# A minibinder for ribosomal protein bL21

The target is large ribosomal subunit protein bL21 from a Chloroflexota bacterium.

Target sequence: MYAIIRSGGKQYRVREGDRINVDQIDLPAGSDVILDEVLIIEEDAQTKVGTPLVNGASVSATIEAHIRDKKVTYFHYKSKTRQKRMRGHRQHLTSLQINTITTG

Starting binder sequence: EKILDVEIDGYLFRLAANPYKDDDGNLRYPIFILAYDKDGTEIISFAYLIYQDGKIVDANYDNMDPEIKKLFDEDRIQSLIEELLQ

Structure prediction before any mutation:
């Protein structure tokens, strides 16, 4: 069984027990969250497609960490990015442990 | 809702749609392309498209492996959507 959820305008495939990285959620690490924008539930051969959300479906998750985007390109960019103004495009991610998928 | 299963290059795909009206009253066809592993048991990639007025008006392939995505040129996608919605 899996779900496709929408978080931060992006879509993610999840199963119970997965760990995924999503765009930042502004809650502390250790927080429990309910992800209620479920677009698809698939269980066995059955696909339940939302209009656009599947009614009564949700995903329970725990925030485990907040991760800064660290595209370290030093392997290929010897002196190209010599400075630290990298910056207009830091991506802040939140690591979620997926606990339970409720199918509605 | 509408489901179409198809095999391409040894991969199983499921196209799934459930049309709805948006807040402006427009009929939209959100279409998921679900790619399964070679055993057909796990989804390994997916795409999300919006089909409206006979054409794809938005597409998100960020979650599709490039090797799998190259199996879907625009003509193939259009044909599969038309078959799905018949």
């Amino acid at each position: 069984m899996y779900a496709i959820i929408r978080s931060g305008g992006k879509q993610y495939r999840v199963r119970e027990g997965d760990r995924i990285n999503v765009d930042q959620i502004d809650l502390p690490a250790g927080s429990d969250v309910i992800l209620d924008e479920v677009l698809i539930i698939e269980e066995d051969a059955q696909t339940k497609v939302g209009t656009p959300l599947v009614n009564g479906a949700s995903v329970s998750a725990t925030i485990e960490a907040h991760i800064r985007d660290k595209k370290v390109t030093y392997f290929h960019y010897k002196s190209k990015t010599r400075q630290k103004r990298m910056r207009g495009h830091r991506q802040h991610l939140t690591s979620l442990q997926i606990n339970t998928i409720t199918t509605g | 809702e509408k489901i179409l299963d198809v095999e391409i290059d040894g991969y199983l795909f499921r196209l799934a749609a459930n049309p709805y009206k948006d807040d402006d009253g427009n009929l939209r066809y959100p279409i998921f392309i679900l790619a399964y592993d070679k055993d057909g048991t796990e989804i390994i990639s997916f795409a999300y498209l919006i089909y409206q007025d006979g054409k794809i008006v938005d597409a998100n392939y960020d979650n599709m492996d490039p090797e799998i995505k190259k199996l879907f040129d625009e003509d193939r996608i259009q044909s599969l959507i038309e078959e799905l919605l018949q």

All structures and binding effects described here are predicted by computation, not measured in a laboratory.

## The binder's sheet and its surroundings

Phe46Gln is predicted to hurt binding severely. In the starting design, the binder's Phe46 extends from strand 5 to rest against target Ile4, Gln11, Tyr12 and Arg13. The mutant cannot be placed reliably on the target, which suggests that a polar amide is a poor replacement for a broad, nonpolar ring here. Phe46 stays.

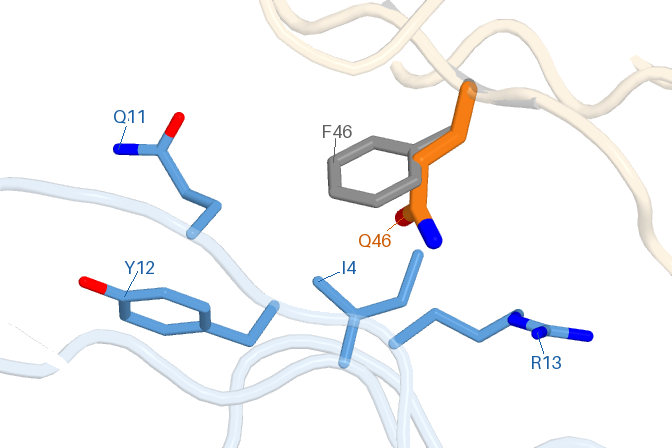
Phe46Gln laid onto the earlier design's pose by target Ile4, Gln11, Tyr12 and Arg13, with the old side chain gray, the new one orange and target residues blue. These views use one predicted model apiece and draw its polar contacts as dashes; the text follows the consensus of the predictions, so the two can differ.

The Pro19Ala mutant outperforms the starting design in predicted binding and becomes the best design so far. Proline and alanine alike only graze target Thr51 from this loop. Elsewhere, binder Glu1 gains contact with target Lys48, while other contacts fade, including the hydrogen bond from binder Asn60 to target Gln11. These shifts do not explain the gain, though removing proline's ring may let the loop settle more easily.

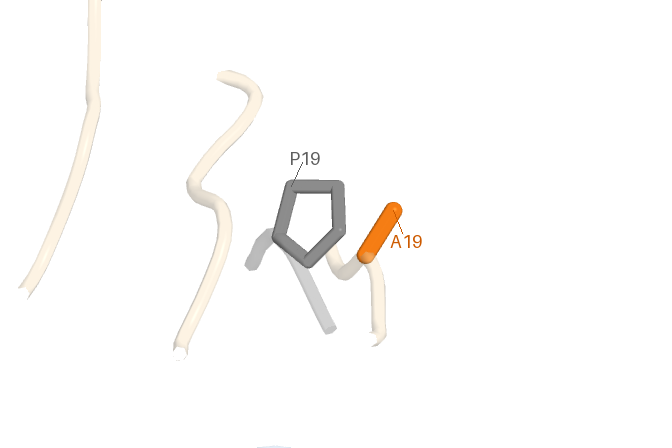
Pro19Ala, with no target residue close enough to be drawn.

For Arg14Trp+Asn60Ser, the computed verdict is strongly unfavorable, and the pair is dropped. Binder Arg14, on strand 2, forms a salt bridge with target Glu42 and a hydrogen bond to target Thr47, whereas Asn60, on strand 6, only brushes target Gln11. The mutant has no dependable bound arrangement. Losing arginine's charge is the likelier cause, but the substitutions are not tested separately.

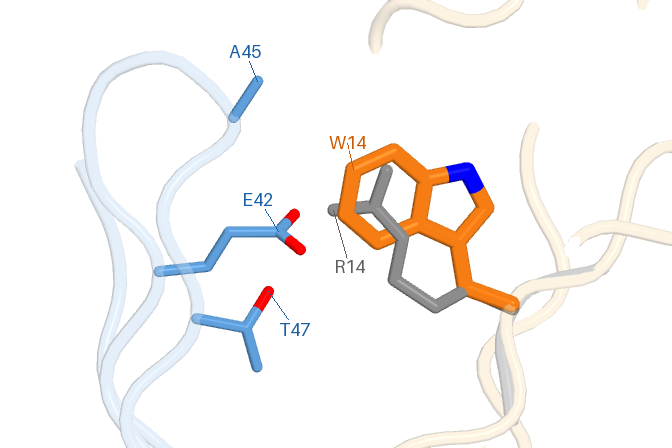
Arg14Trp laid onto the earlier design's pose, with target Glu42, Ala45 and Thr47.

The Glu67Lys mutant is predicted to be neither stronger nor weaker than the best design so far, and is not kept. Neither side chain makes lasting contact with the target from this position in helix 1, which probably explains why reversing the charge matters so little.

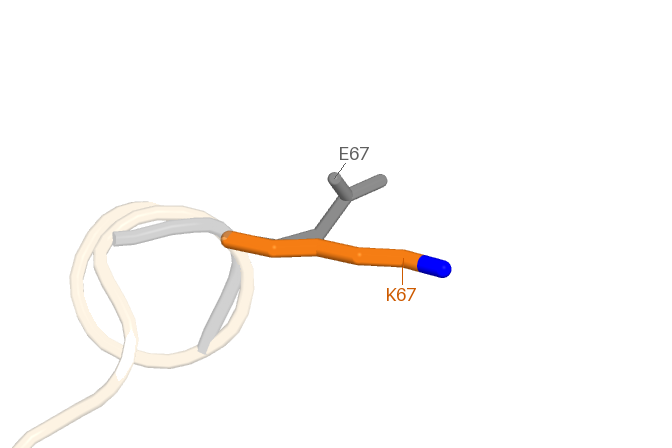
Glu67Lys, with no target residue within drawing range.

Tyr48Ser yields a stronger predicted binder and is carried forward. On strand 5, the tyrosine leans against target Gln11, while the serine hydrogen-bonds to it. Binder Ala16, Phe32 and Leu34 also gain contacts with target Thr47, Ile40's neighbor on the surface Val49, and Ile40, respectively, although binder Ile3 leaves Thr47. A small hydroxyl side chain may both suit the glutamine's amide and allow the sheet to sit closer.

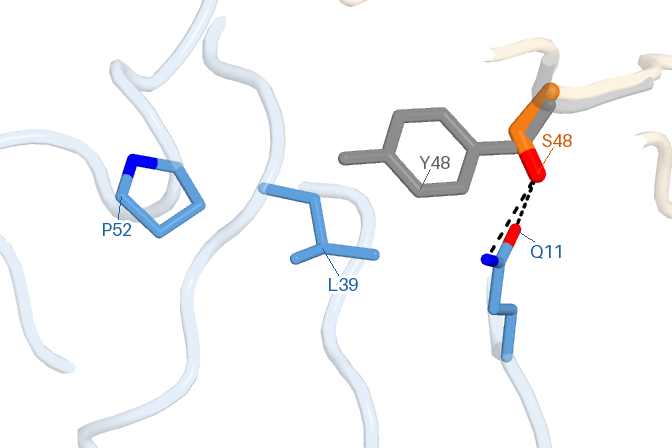
Tyr48Ser, with target Gln11, Leu39 and Pro52.

## The face spanning target Ile4 to Pro52

With Glu1Tyr+Tyr20Leu, the binder is expected to hold the target far less avidly, so neither substitution is kept. Binder Glu1 touches target Lys48 and Val49 and hydrogen-bonds to the Val49 backbone; tyrosine gives up Lys48 and bonds to the Thr47 backbone instead. On strand 3, Leu20 covers target Thr51 and Pro52 as Tyr20 does. Binder Asn18 and Pro30 lose their packing against Val49, suggesting a loosened edge, though either substitution could be responsible.

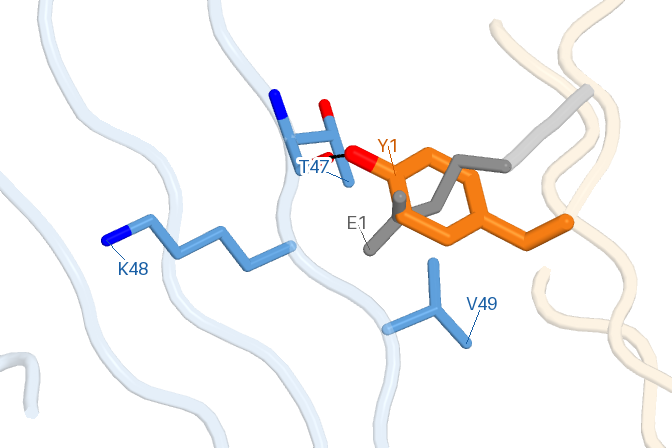
Glu1Tyr, with target Thr47, Lys48 and Val49.

Asn18Arg+Phe32Tyr appears in the prediction to hurt binding greatly and is set aside. In its loop, Arg18 preserves the asparagine's contacts with target Val49 and Thr51, including the hydrogen bond to the Val49 backbone. On strand 4, binder Phe32 nestles among target Ile4, Leu39, Ile40 and Val49, but tyrosine loses Ile4, and binder Leu34 loses Ile40. A hydroxyl may fit badly in this hydrophobic patch, although Arg18 could share the blame.

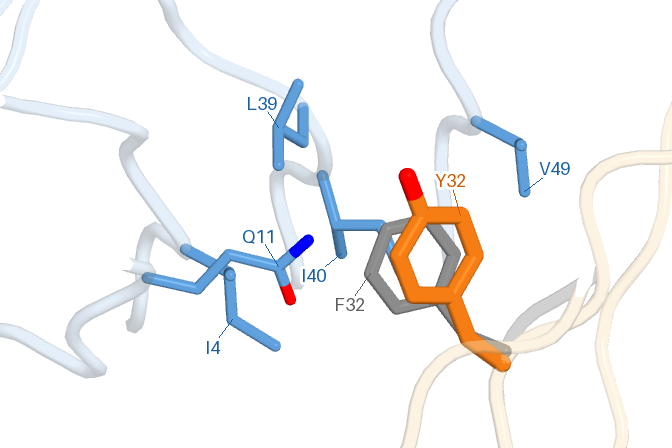
Phe32Tyr, with target Ile4, Gln11, Leu39, Ile40 and Val49.

The Phe46Asp mutant falls far short of the best design so far in predicted binding and is discarded. The ring lying against target Ile4 and Gln11 gives way to a short, charged side chain, and no convincing complex emerges. As with glutamine, lost nonpolar surface is a plausible cause, and the nearby target Arg13 offers no evident rescue.

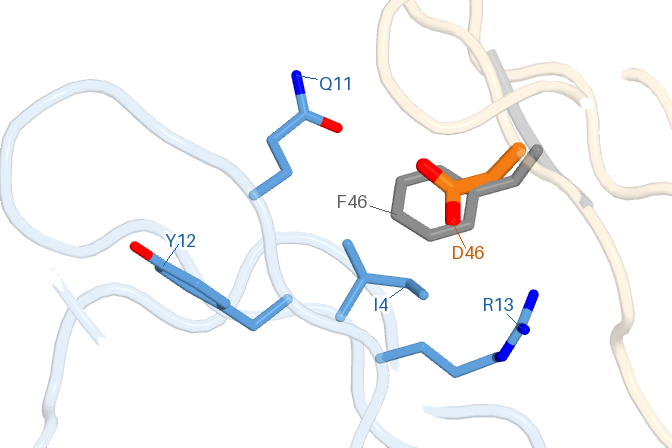
Phe46Asp, with target Ile4, Gln11, Tyr12 and Arg13.

For Ala16Phe, the modelled verdict is sharply unfavorable, and alanine stays. Its methyl group on strand 2 sits against target Thr47, while the mutant's position on the target is uncertain. Where the partners already approach this closely, there is probably no room for a phenyl ring.

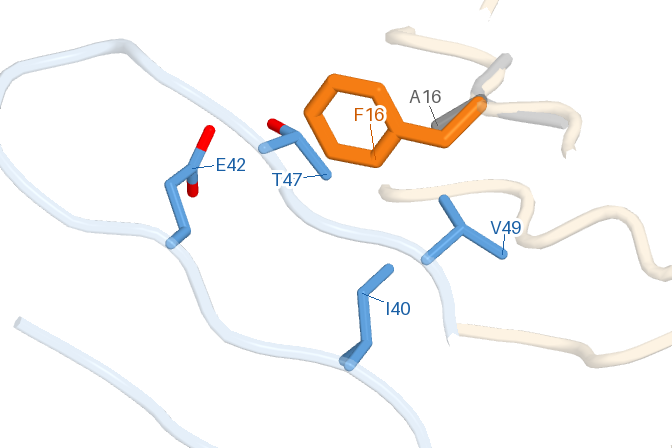
Ala16Phe laid onto the earlier design's pose, with target Ile40, Glu42, Thr47 and Val49.

The Arg14Leu+Phe46Val mutant is predicted to be much the weaker binder and is not pursued. Leucine cannot reproduce arginine's salt bridge to target Glu42 or its hydrogen bonds to Thr47 and the Ala45 backbone. Valine is nonpolar but has less reach than phenylalanine toward target Ile4 and Gln11. No reliable complex is found, and either loss might suffice.

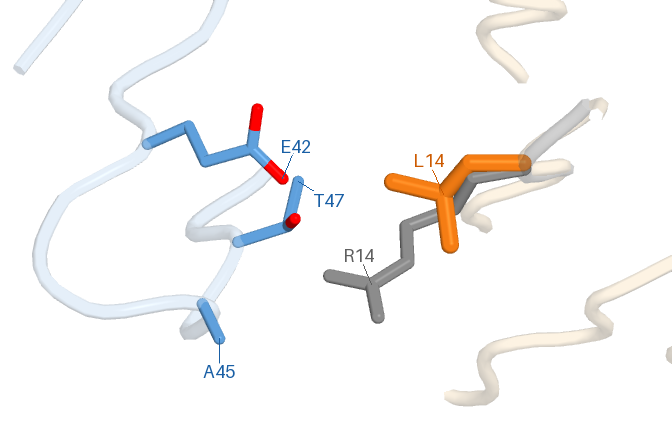
Arg14Leu laid onto the earlier design's pose, with target Glu42, Ala45 and Thr47.

## Around target Arg13 and Arg15

Ile43Tyr leaves predicted binding about equally good and is not adopted. This loop residue exchanges contact with target Tyr2 for contact with target Arg13. Binder Tyr36 gains a hydrogen bond to Tyr2, but binder Glu42 loses its salt bridges to target Arg13 and Arg15. The gains and losses may simply cancel.

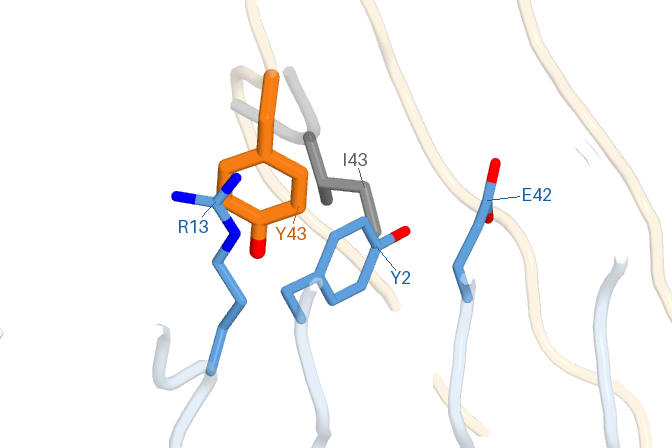
Ile43Tyr, with target Tyr2, Arg13 and Glu42.

With Tyr36Arg+Ile44Glu, the binder is expected to bind more avidly, and this mutant becomes the best design so far. On strand 4, Tyr36 touches and hydrogen-bonds to target Glu42, which Arg36 only skims. In the loop, Ile44 has no lasting partner, whereas Glu44 lies against target Arg13; binder Ile43 meanwhile leaves target Tyr2. Each new side chain sits near an opposite charge, so electrostatic complementarity may help, but no new salt bridge appears and neither substitution can be credited alone.

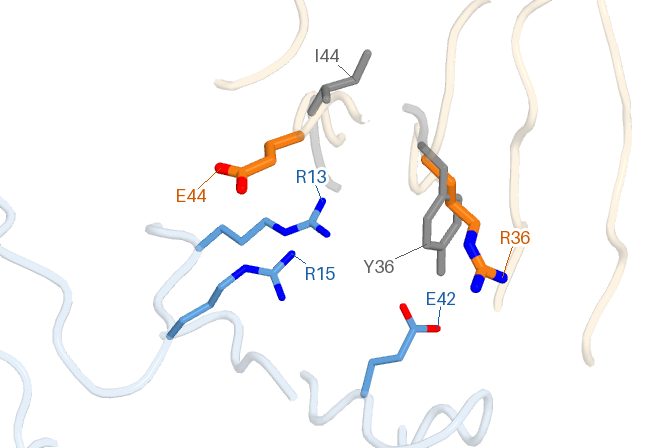
Tyr36Arg+Ile44Glu, with target Arg13, Arg15 and Glu42.

Asp58Glu seems neutral for predicted binding, and aspartate is retained. The substitution lengthens an acidic side chain on strand 6 that has no persistent contact with the target in either form.

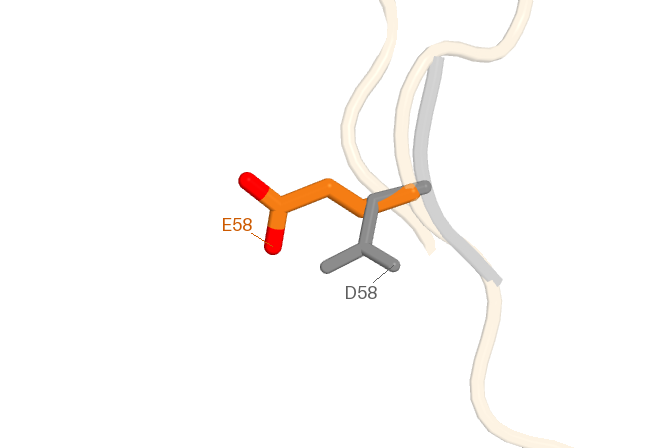
Asp58Glu, with no target residue near enough to show.

The Glu42Pro mutant parallels the best design so far in computed binding and is not kept. The binder's loop trades its salt bridge with target Arg15 for contact with target Tyr2 and a backbone hydrogen bond to Arg13, while binder Glu44 slips off Arg13. The salt bridge thus appears replaceable when other contacts take over.

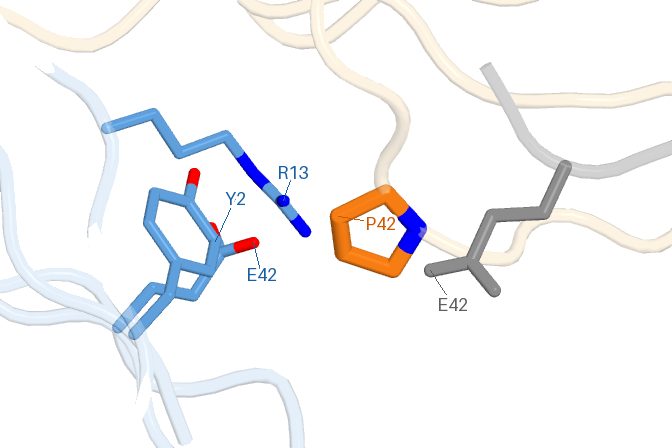
Glu42Pro, with the old binder laid onto the new pose beside target Tyr2, Arg13 and Glu42.

## The helices and strand 4

For Leu71Val, the predicted verdict is unfavorable, so leucine stays. Neither residue engages the target from helix 1, yet in the mutant binder Glu44 loses target Arg13, and binder Glu42 meets target Tyr2 and approaches the like-charged target Glu42. A shorter, beta-branched residue may support the helix less well and disturb the interface indirectly.

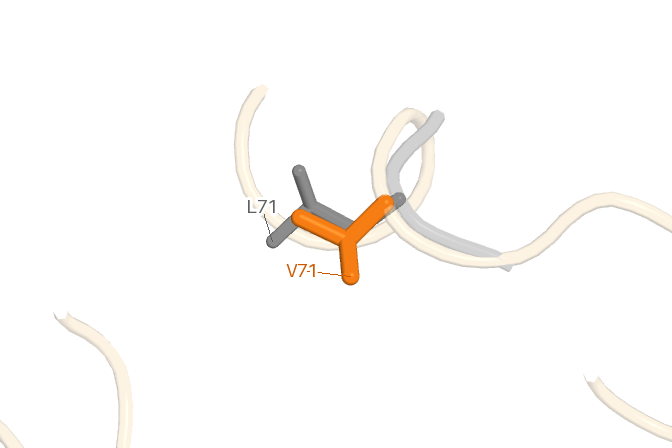
Leu71Val, with no target residue close enough to be drawn.

The Leu27Asp+Pro30Ile mutant is modelled as neither stronger nor weaker and is left aside. Both positions lie on strand 4, where residue 27 stays clear of the target. Pro30 rests on target Val49, while isoleucine only grazes Val49, Gly50 and Pro52. Binder Phe46 gains target Tyr12 as Ala16 loses target Thr47, a rearrangement with little apparent net effect.

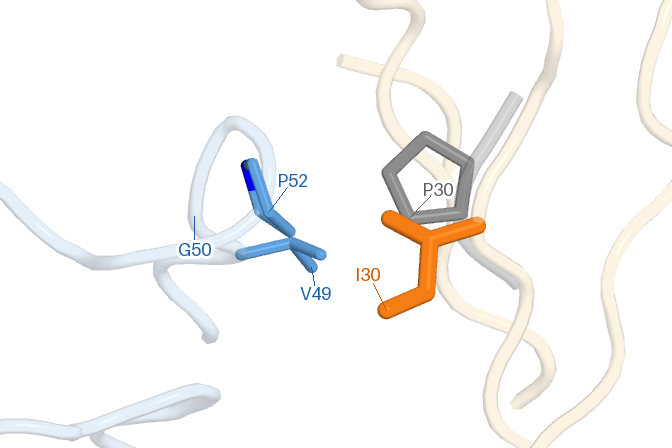
Pro30Ile, with target Val49, Gly50 and Pro52.

Glu1Ser+Phe32Gln leaves a much weaker predicted binder and is dropped. Serine loses the hydrogen bond to the target's Val49 backbone and makes only glancing contacts. Gln32 retains target Ile40 but loses Ile4, Leu39 and Val49. A polar side chain probably serves this hydrophobic patch poorly, though the two effects cannot be separated.

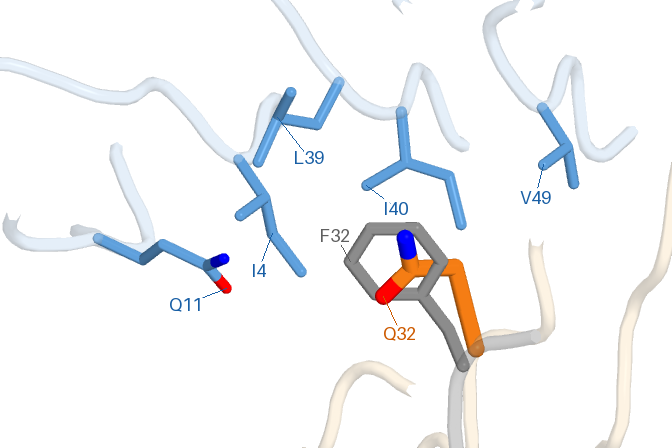
Phe32Gln, with target Ile4, Gln11, Leu39, Ile40 and Val49.

With Leu84Ala, the binder is expected to bind less avidly, and leucine is retained. This helix 2 position has no regular target contact before or after, so the contacts do not explain the decline. Poorer packing within the binder is one possibility.

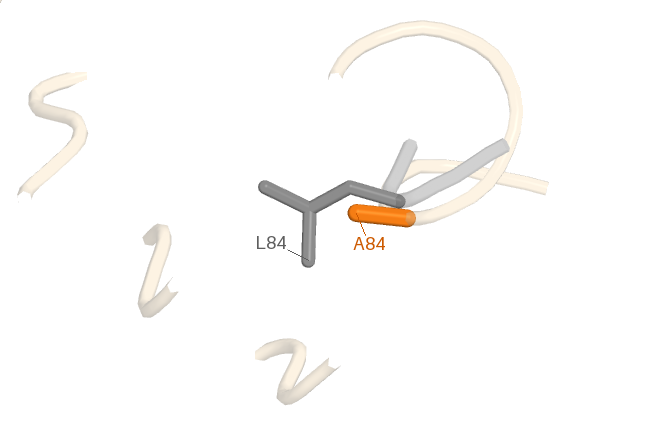
Leu84Ala, with no target residue within drawing range.

Phe32Leu is predicted to hurt binding severely and is not kept. Like glutamine, leucine holds only target Ile40, losing Ile4, Leu39 and Val49. Binder Ala16 and Leu34 also lose their contacts with target Thr47 and Ile40. This single substitution suggests that hydrophobicity is insufficient here and that the ring's size and shape matter.

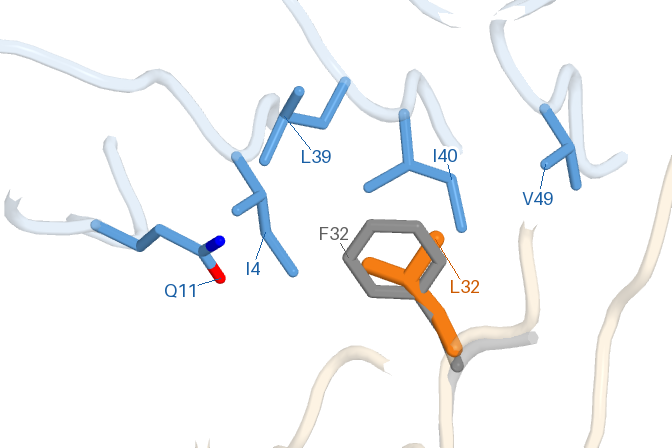
Phe32Leu, with target Ile4, Gln11, Leu39, Ile40 and Val49.

## The interface as a whole

The best design overall carries Pro19Ala+Tyr36Arg+Ile44Glu+Tyr48Ser. Its predicted binding is far better than that of the starting design, and its interface is modelled with confidence.

Final binder sequence: EKILDVEIDGYLFRLAANAYKDDDGNLRYPIFILARDKDGTEIESFASLIYQDGKIVDANYDNMDPEIKKLFDEDRIQSLIEELLQ

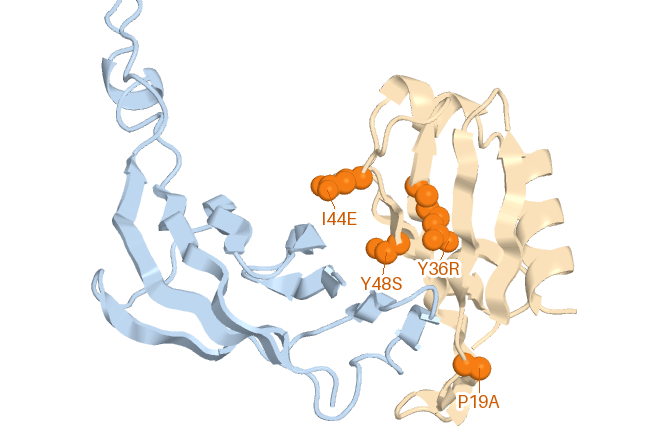
The whole final complex, with the target pale blue, the binder pale orange and side chains that differ from the start as orange spheres.

The predictions favor a binder built around two phenylalanines: Phe32 across target Ile4, Leu39, Ile40 and Val49, and Phe46 against target Ile4, Gln11 and Arg13. They also favor small side chains where the partners come close, with Ala16 against target Thr47 and Ser48 hydrogen-bonding to target Gln11, along with alanine over proline at binder position 19.

Around this core, the favored design keeps Arg14 paired with target Glu42, Glu1 and Asn18 bonded to the target's Val49 backbone, and Tyr20 over target Thr51 and Pro52, although these residues are changed only in pairs. Arg36 and Glu44 are favored together near opposite target charges, while binder positions 42 and 43 tolerate some variation. The predictions argue against smaller or polar replacements for either phenylalanine, bulk at position 16, and trimming the helical Leu71 or Leu84, even though neither leucine engages the target.